# Side-chain swaps in a nanobody designed against a DUF4287 protein

The target is a DUF4287 domain-containing protein from the Bacteroidota/Chlorobiota group.

Target sequence: MSFQAYLDNIKAKTGKTPEDFQKLAEAKGLLEKGALKPTTKAGDIVQWLKEDFELGHGHAMAIYAWFKGKRE

Starting nanobody, numbered sequentially along the chain: EVQLQASGGGFVQPGGSLRLSCAASGYDLSIFDVGWFRQAPGKEREFVSAIKVVPRETTYYADSVKGRFTISRDNSKNTVYLQMNSLRAEDTATYYCAPFSLYLLRRGPGYYYYWGQGTQVTVSS

This is the structural model for those sequences.
């Protein structure tokens, strides 16, 4: 599944763009000024997205990759 | 910054009712889950109720308020309500609303950001 396909499926399932997840992550203290805090691990993002949005591991990792700067 | 404003508190006799409001500005509540918390003097802040909208609409209640409190959302007014019925002296507290997260609830305040101003509810004869 391509990176864009993951993002499209996430939008279909949750109604949210990666930018929406960025705002949510900042509100929870996982990101600061659009960047992952040094203390935030991939596992923290995956668990947050699994517990709050029931996203699967691959979809959660796509959002994590977006936070790390991936766009394609 | 996310800013949620709680209002609607007041003085009420035992058995009475109040409706609290939580309004968001700058954010669409369709993307945020909202939780109610309360803190009585000398006690730790405790969870009261929450409404999640994604992946599906789900409501949560602390055992001490089940059957008495009802959380609801009005997207046209960008507001979440907490209807509190059959109030008891033990419900006396400052009530706060905040973006809700099961992840944070299960792990405590390690990722806490902002508590807005609360609204005082006093239940006394």
């Amino acid at each position: 599944m391509s990176f864009q396909a993951y993002l499209d499926n996430i939008k279909a399932k949750t109604g949210k763009t990666p930018e929406d997840f960025q705002k949510l992550a900042e509100a929870k203290g996982l990101l600061e000024k659009g960047a992952l805090k040094p203390t935030t691990k991939a596992g923290d993002i995956v668990q947050w997205l699994k517990e709050d949005f029931e996203l699967g591991h691959g979809h959660a990792m796509a959002i994590y990759a977006w936070f790390k700067g991936k766009r394609e | 910054e996310v800013q949620l404003q709680a209002s609607g508190g007041g003085f009420v006799q035992p058995g009475g009712s109040l409706r609290l409001s939580c309004a968001a500005s700058g954010y669409d509540l369709s993307i945020f889950d909202v939780g109610w918390f309360r803190q009585a003097p000398g006690k730790e802040r405790e969870f009261v109720s929450a409404i999640k909208v994604v992946p599906r609409e789900t409501t949560y209640y602390a055992d001490s308020v089940k059957g008495r409190f009802t959380i609801s959302r009005d997207n046209s007014k960008n507001t979440v309500y907490l209807q509190m019925n059959s109030l008891r002296a033990e419900d006396t507290a400052t009530y706060y609303c905040a973006p809700f997260s099961l992840y944070l609830l299960r792990r405590g305040p390690g990722y806490y950001y902002y508590w807005g101003q609360g609204t005082q509810v006093t239940v006394s004869s």

All structures and binding changes here are computer predictions, not measurements.

## p.Tyr27Ser

Problem: With p.Tyr27Ser in the binder's CDR1, is predicted binding tighter, looser or the same?

Solution: About the same. Tyr27 only grazes target Lys23, and serine makes no lasting contact, so the ring seems to contribute little. Elsewhere, binder Ile31 settles against target Lys23 and binder Tyr113 gains a hydrogen bond to target Lys37, without net benefit. The starting design remains the parent sequence.

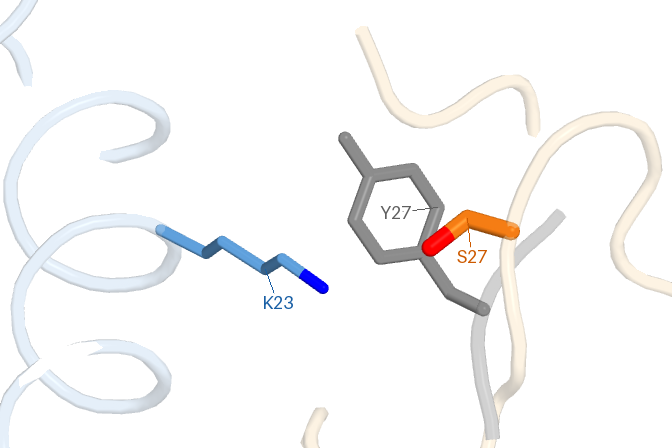
The p.Tyr27Ser swap near target Lys23, with the old side chain gray, the new one orange and target residues blue. These views use one predicted model apiece and draw its polar contacts as dashes; only those that persist from model to model count as bonds in the text.

## p.Leu102Tyr, p.Arg107Ala and p.Tyr113Gln

Problem: Do the predictions support taking these CDR3 swaps into affinity maturation?

Solution: No; they seem to undermine binding severely. In the parent, Leu102's backbone hydrogen-bonds to target Asp52, Arg107 forms a salt bridge with target Glu51, and Tyr113 rests against target Lys28. The variant cannot be placed reliably on the target. Losing a charge pair or an aromatic surface could be responsible, but the effects are entangled here.

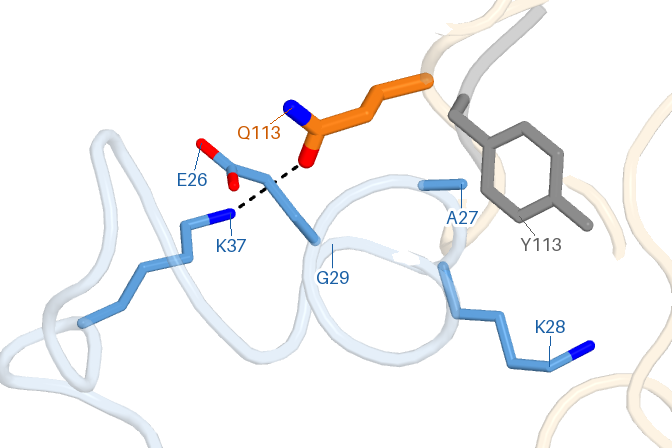
The p.Tyr113Gln swap near target Ala27, Lys28 and Lys37.

## p.Arg107Ala

Problem: Does p.Arg107Ala alone show enhanced predicted affinity over the parent sequence?

Solution: No, greatly diminished. Alanine has neither the reach nor the charge to pair with Glu51 on the target helix, and no dependable complex emerges. That salt bridge looks like an anchor, and this swap could by itself account for the previous result.

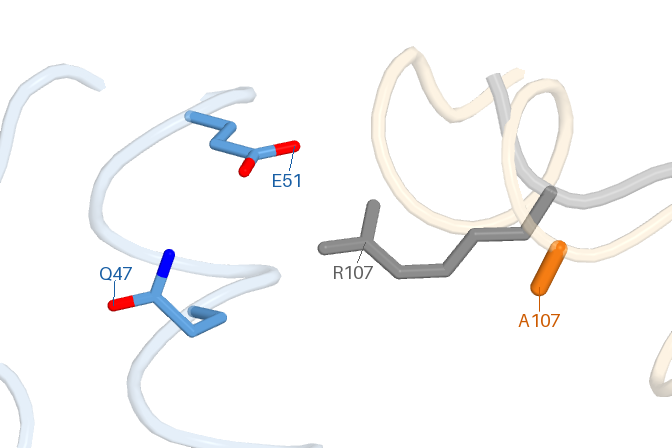
The p.Arg107Ala swap beside target Gln47 and Glu51.

## p.Phe100Leu, p.Ser101Gly and p.Tyr103Thr

Problem: Is the binder with these CDR3 swaps modelled as weaker or stronger?

Solution: Much weaker, with its position on the target uncertain. Phe100 only brushes target Lys28, while Ser101 lies against that lysine and hydrogen-bonds to target Asp52. Tyr103 covers target Gln47, Trp48 and Glu51, and its backbone also bonds to Asp52. Glycine removes a hydroxyl and adds flexibility, and threonine offers far less surface than tyrosine; either could hurt.

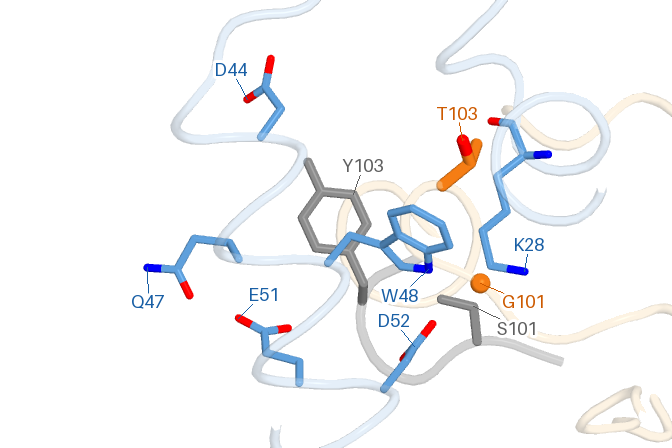
The p.Tyr103Thr and p.Ser101Gly swaps, laid onto the parent's pose, near target Lys28, Trp48 and Asp52.

## p.Arg56Tyr

Problem: Is p.Arg56Tyr, in CDR2, expected to be affinity-enhancing or affinity-reducing?

Solution: Expected to be reducing. Arg56 forms a salt bridge with Glu54 in a target loop, whereas the uncharged tyrosine only skims that residue. The binder still docks, which suggests that this charge pair helps but is less critical than Arg107's. The parent keeps its arginine.

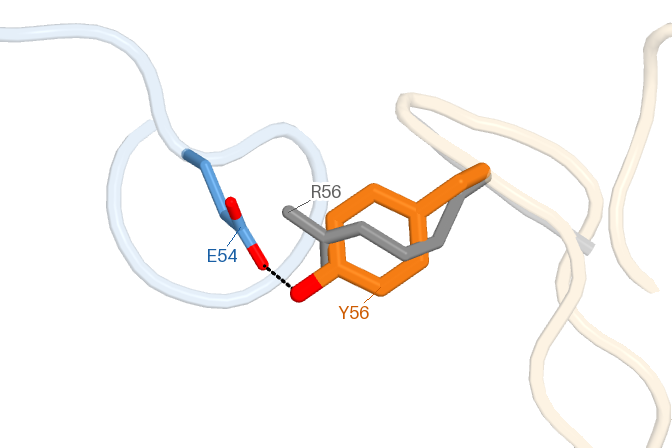
The p.Arg56Tyr swap next to target Glu54.

## p.Leu102Lys, p.Tyr111Asp and p.Tyr113Val

Problem: Do these CDR3 swaps affect how the binder is predicted to bind?

Solution: They seem to: binding weakens sharply, and the docking becomes unreliable. In the parent, Tyr113 leans on target Lys28, Tyr111 lightly meets target Lys28 and Gly29, and Leu102's backbone bonds to target Asp52. Removing both rings may uncover the lysine's hydrocarbon stem, though the new charges could also matter.

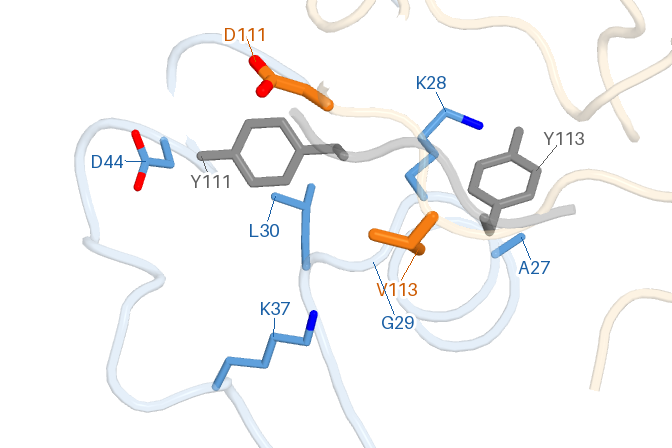
The p.Tyr113Val and p.Tyr111Asp swaps around target Lys28, Gly29 and Lys37.

## p.Val54Lys, p.Arg107Tyr and p.Tyr113Met

Problem: What is the computed verdict on this CDR2 and CDR3 combination: tighter, looser or the same?

Solution: Far looser, with no trustworthy binding arrangement. Val54 normally nestles against target Thr14 and Phe53, a largely nonpolar spot that probably suits lysine poorly. Tyrosine at 107 cannot form the salt bridge to target Glu51, and methionine replaces the ring beside target Lys28. The blame cannot be divided among them.

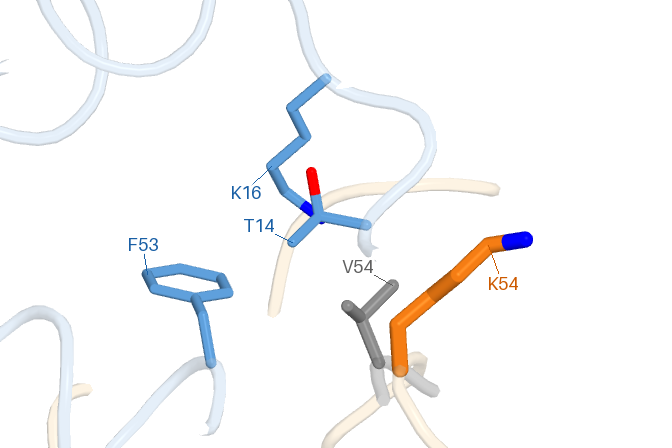
The p.Val54Lys swap near target Thr14, Lys16 and Phe53.

## p.Phe100Trp

Problem: Judging by the predictions, should p.Phe100Trp go into affinity maturation?

Solution: No; it seems to damage binding badly, leaving no credible docked structure. Phe100 has only glancing contact with target Lys28, so the contacts don't explain the loss. Perhaps it supports the shape of CDR3 in a space too tight for tryptophan.

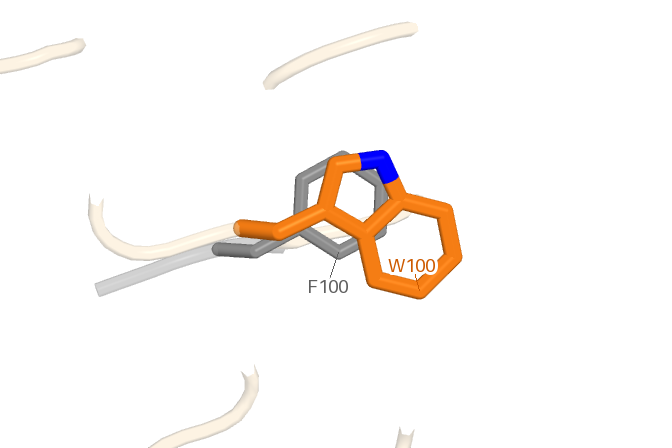
The p.Phe100Trp swap, with no target residue close enough to be drawn.

## p.Ser30Tyr, p.Pro55Glu and p.Tyr103Glu

Problem: With these swaps, one in each CDR, is predicted affinity enhanced over the parent's?

Solution: No, heavily diminished, and the binding mode is unresolved. Ser30 sits at the edge of target Lys16, Pro55 lies against target Phe53 and Glu54, and Tyr103 spans target Gln47, Trp48 and Glu51. Both new glutamates would face acidic neighbors, so repulsion and lost packing are plausible causes, though neither is tested alone.

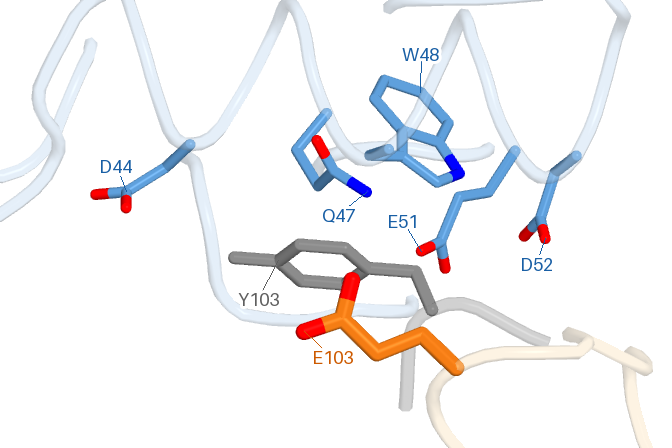
The p.Tyr103Glu swap among target Asp44, Trp48, Glu51 and Asp52.

## p.Val53Gln

Problem: Weaker or stronger in the prediction: the binder with p.Val53Gln in CDR2?

Solution: Stronger. Neither valine nor glutamine keeps contact with the target, and binder Tyr103 even loses its packing against target Glu51, so the contacts leave the gain unexplained. An indirect effect on the shape of CDR2 is possible. This variant becomes the parent sequence.

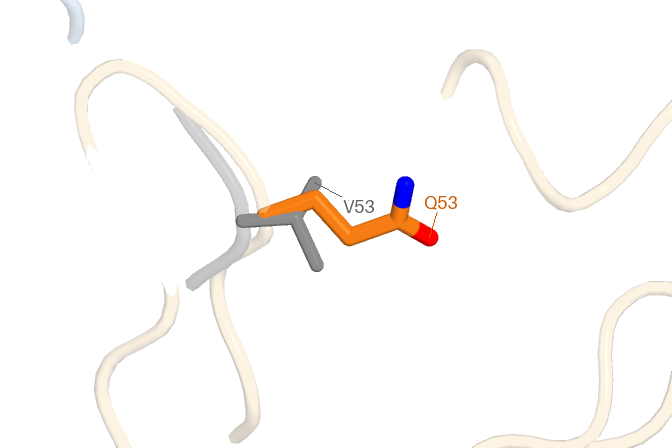
The p.Val53Gln swap, with no target residue near enough to be shown.

## p.Ile31Ser, p.Leu102Ile and p.Arg106Ser

Problem: Are these CDR1 and CDR3 swaps expected to enhance or reduce affinity?

Solution: Expected to reduce it greatly; the variant finds no convincing fit. Ile31 meets target Leu24 and hydrogen-bonds through its backbone to target Lys16, while Arg106 pairs with target Glu51. The serines give up that hydrophobic surface and that charge. Isoleucine, branched close to the main chain, might also disturb position 102's backbone bond to target Asp52.

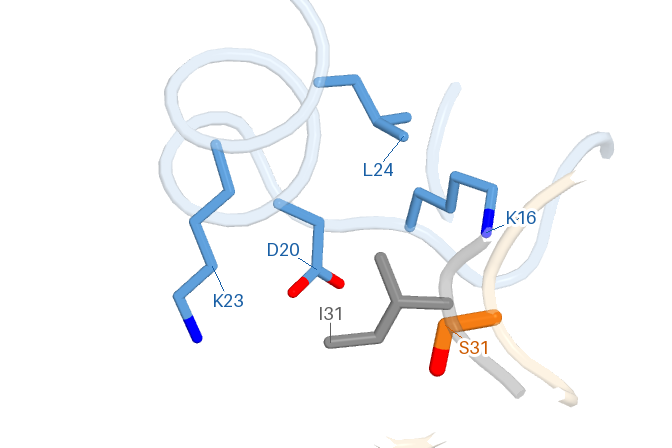
The p.Ile31Ser swap, laid onto the parent's pose, near target Lys16, Lys23 and Leu24.

## p.Tyr103Asn

Problem: Does p.Tyr103Asn, in CDR3, affect modelled binding?

Solution: It seems to: binding weakens drastically, and the complex is no longer well defined. Tyr103 lies across target Gln47 and Trp48, with its backbone bonded to target Asp52. Asparagine could in principle keep that bond, so the likely loss is the broad aromatic face. Threonine and glutamate, tried here in combinations, lack it too.

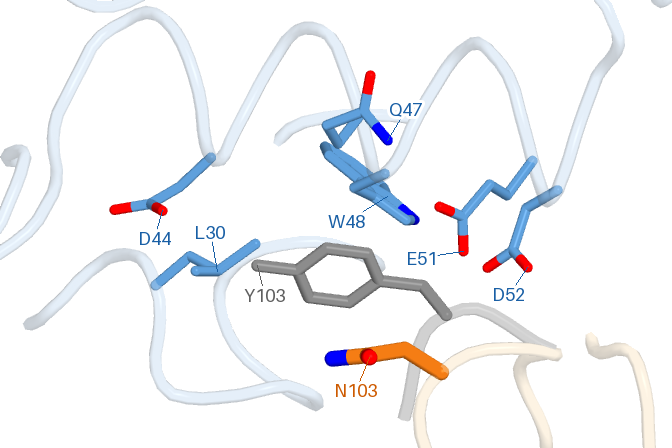
The p.Tyr103Asn swap, laid onto the parent's pose, near target Gln47, Trp48 and Asp52.

## p.Leu102Lys

Problem: Is predicted binding tighter, looser or the same with p.Leu102Lys alone?

Solution: Looser. The backbone hydrogen bond to target Asp52 survives, but lysine gains no salt bridge despite the nearby acids. Binder Ile31 shifts from target Leu24 to Lys23, and binder Tyr103 gains a hydrogen bond to target Asp44. Leucine may hold the loop in a better position, and it stays in the parent.

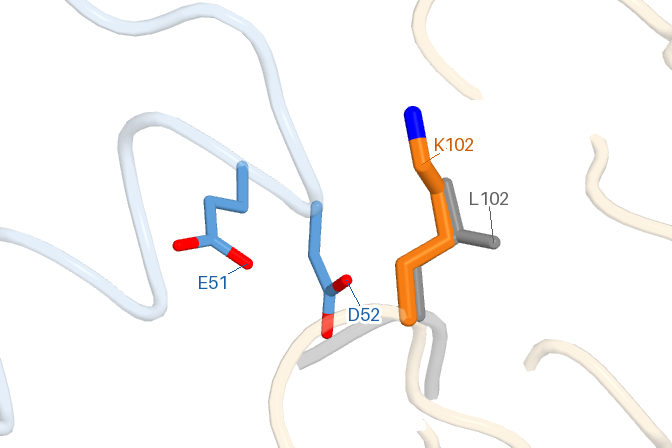
The p.Leu102Lys swap beside target Glu51 and Asp52.

## p.Lys52Tyr, p.Ser101Arg and p.Arg107Lys

Problem: Do these CDR2 and CDR3 swaps earn a place in affinity maturation, as computed?

Solution: No; they seem to be very harmful, and the binder's placement is left in doubt. Binder Lys52 hydrogen-bonds to the backbone of target Asp52, and Ser101 also bonds to that aspartate. Bulkier residues may crowd the site. Lysine at 107 keeps a positive charge for target Glu51, but this variant cannot show whether that suffices.

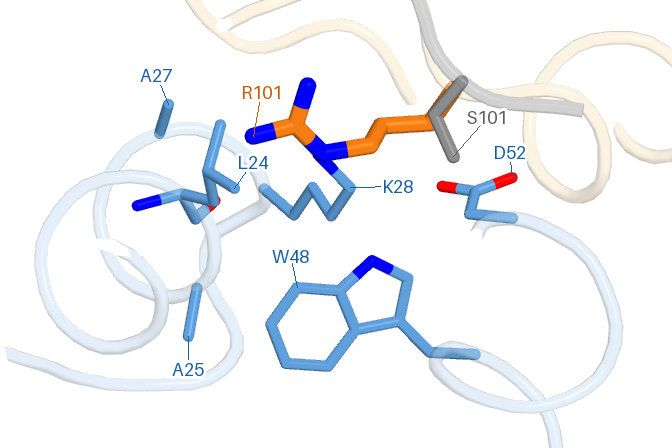
The p.Ser101Arg swap, laid onto the parent's pose, among target Leu24, Lys28, Trp48 and Asp52.

## p.Asp28Thr, p.Tyr103Trp and p.Pro109Leu

Problem: Does this CDR1 and CDR3 variant show enhanced predicted affinity over the parent sequence?

Solution: Yes, enhanced. Trp103 keeps tyrosine's contacts with target Gln47 and Trp48 and the backbone bond to Asp52, and also reaches target Lys28, Leu30 and Glu51. Binder Pro55 gains contact with target Lys13, while binder Ser101 draws away from target Lys28.

Binder positions 28 and 109 have no persistent target contact before or after. The larger ring is an appealing explanation, but it is not isolated from the other swaps. All three enter the parent sequence.

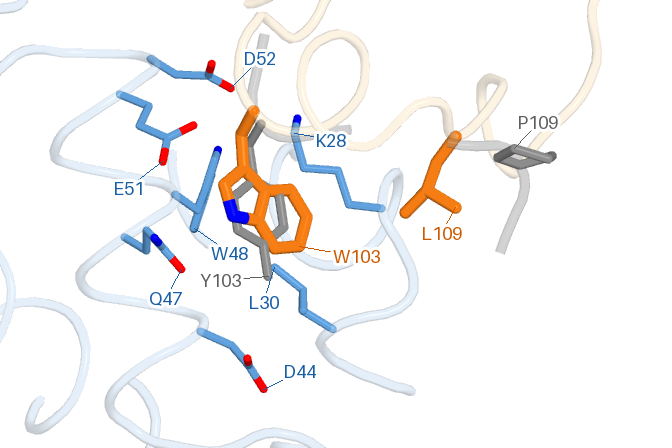
The p.Tyr103Trp and p.Pro109Leu swaps, with target Lys28, Leu30, Gln47, Trp48 and Glu51.

## p.Tyr27His

Problem: Is the binder with p.Tyr27His in CDR1 predicted to be weaker or stronger?

Solution: Stronger. Tyrosine's faint contact with target Lys23 disappears and histidine makes no stable one, so the contacts don't account for the improvement. Serine lost the same contact without benefit, albeit in an earlier parent, which hints at an effect of histidine within the binder. His27 is carried forward.

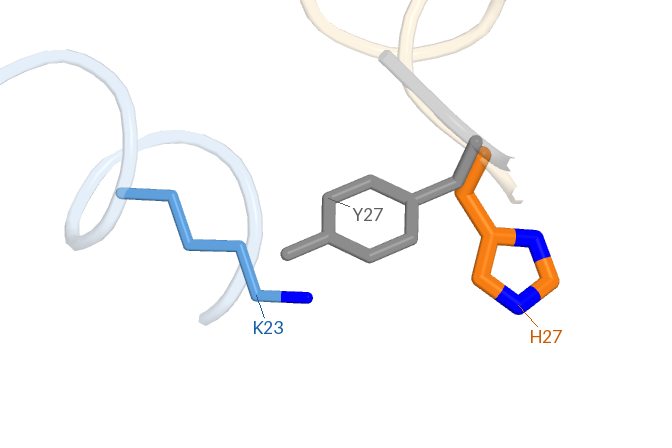
The p.Tyr27His swap near target Lys23.

## p.Pro55His

Problem: Is p.Pro55His, in CDR2, expected to raise or lower affinity?

Solution: Expected to lower it steeply, with no reliable bound structure. Pro55 fits against target Lys13, Phe53 and Glu54, and its ring restrains the binder's backbone. Histidine, like the glutamate tried earlier, is larger and more polar and lacks that restraint, so it may spoil both the fit and the loop's shape.

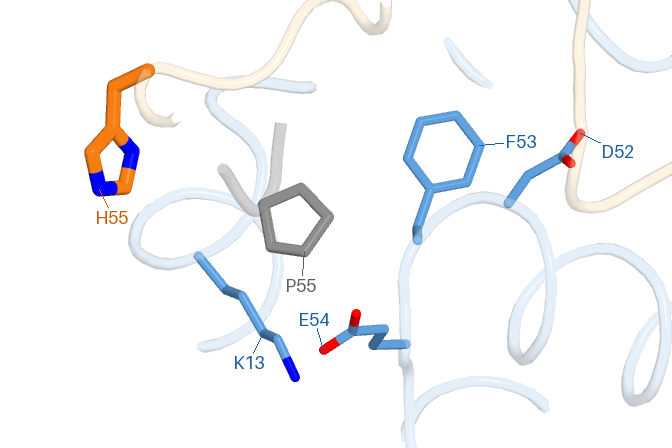
The p.Pro55His swap, laid onto the parent's pose, near target Lys13, Phe53 and Glu54.

## p.Ile31Tyr, p.Phe32Arg and p.Ser101Lys

Problem: Do these CDR1 and CDR3 swaps alter predicted binding?

Solution: They seem to: binding weakens greatly, and no clear docking remains. Ile31 and Phe32 cover target Leu24, with Phe32 also reaching target Ala27, and Ser101 hydrogen-bonds to target Asp52. Arginine would bring charge onto a hydrophobic patch, while tyrosine and lysine add bulk. Any of them could contribute.

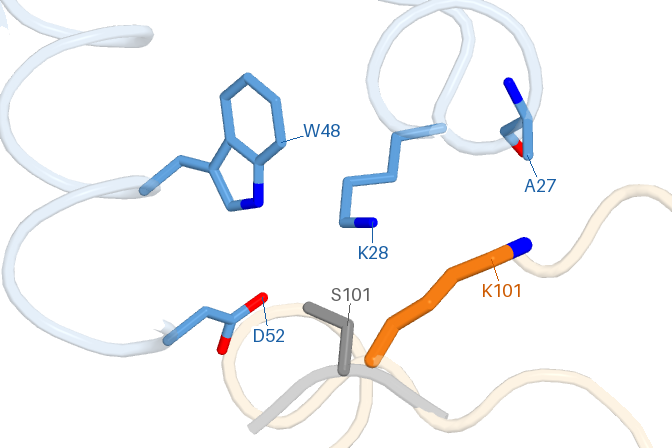
The p.Ser101Lys swap, laid onto the parent's pose, near target Lys28, Trp48 and Asp52.

## The resulting design

The best design carries p.Tyr27His, p.Asp28Thr, p.Val53Gln, p.Tyr103Trp and p.Pro109Leu. It is predicted to bind far better than the starting nanobody, with a confidently modelled interface.

Final sequence: EVQLQASGGGFVQPGGSLRLSCAASGHTLSIFDVGWFRQAPGKEREFVSAIKQVPRETTYYADSVKGRFTISRDNSKNTVYLQMNSLRAEDTATYYCAPFSLWLLRRGLGYYYYWGQGTQVTVSS

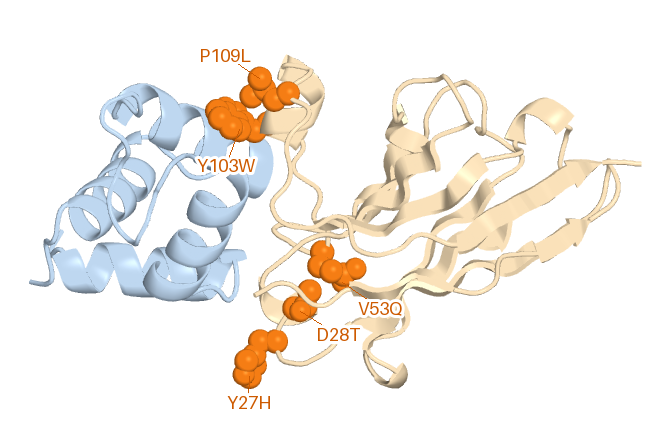
The whole final complex, with the target pale blue, the binder pale orange and the side chains that differ from the start as orange spheres.

## What this target wants

The predictions favor a binder that meets the acidic stretch of target Glu51, Asp52 and Glu54 with well-placed charges and hydrogen bonds. Binder Arg106 and Arg107 pair with Glu51, Arg107 also bonds to target Gln47, and Arg56 pairs with Glu54. Target Asp52 takes hydrogen bonds from binder Lys52, Ser101 and the backbone at 102 and 103. Extra positive charge is no automatic gain, as lysine at 102 shows.

They also favor a large aromatic at binder position 103, against target Trp48, with tryptophan in the best design. Compact Val54 and Pro55 suit target Phe53, and hydrophobic Ile31 and Phe32 suit target Leu24. Binder Leu104 and Tyr111 flank target Lys28, Tyr113 meets target Ala27, and the CDR1 backbone at 30 and 31 bonds to target Lys16.

The clearest things to avoid, each predicted to weaken binding alone, are removing the charge at 56 or 107, shrinking 103 to a small polar residue, enlarging Phe100, and putting histidine at 55 or lysine at 102. Replacing Ser101 also looks risky, though it is only tried in combinations. Positions just off the interface deserve exploration: His27 and Gln53 each improve predicted binding without a lasting target contact.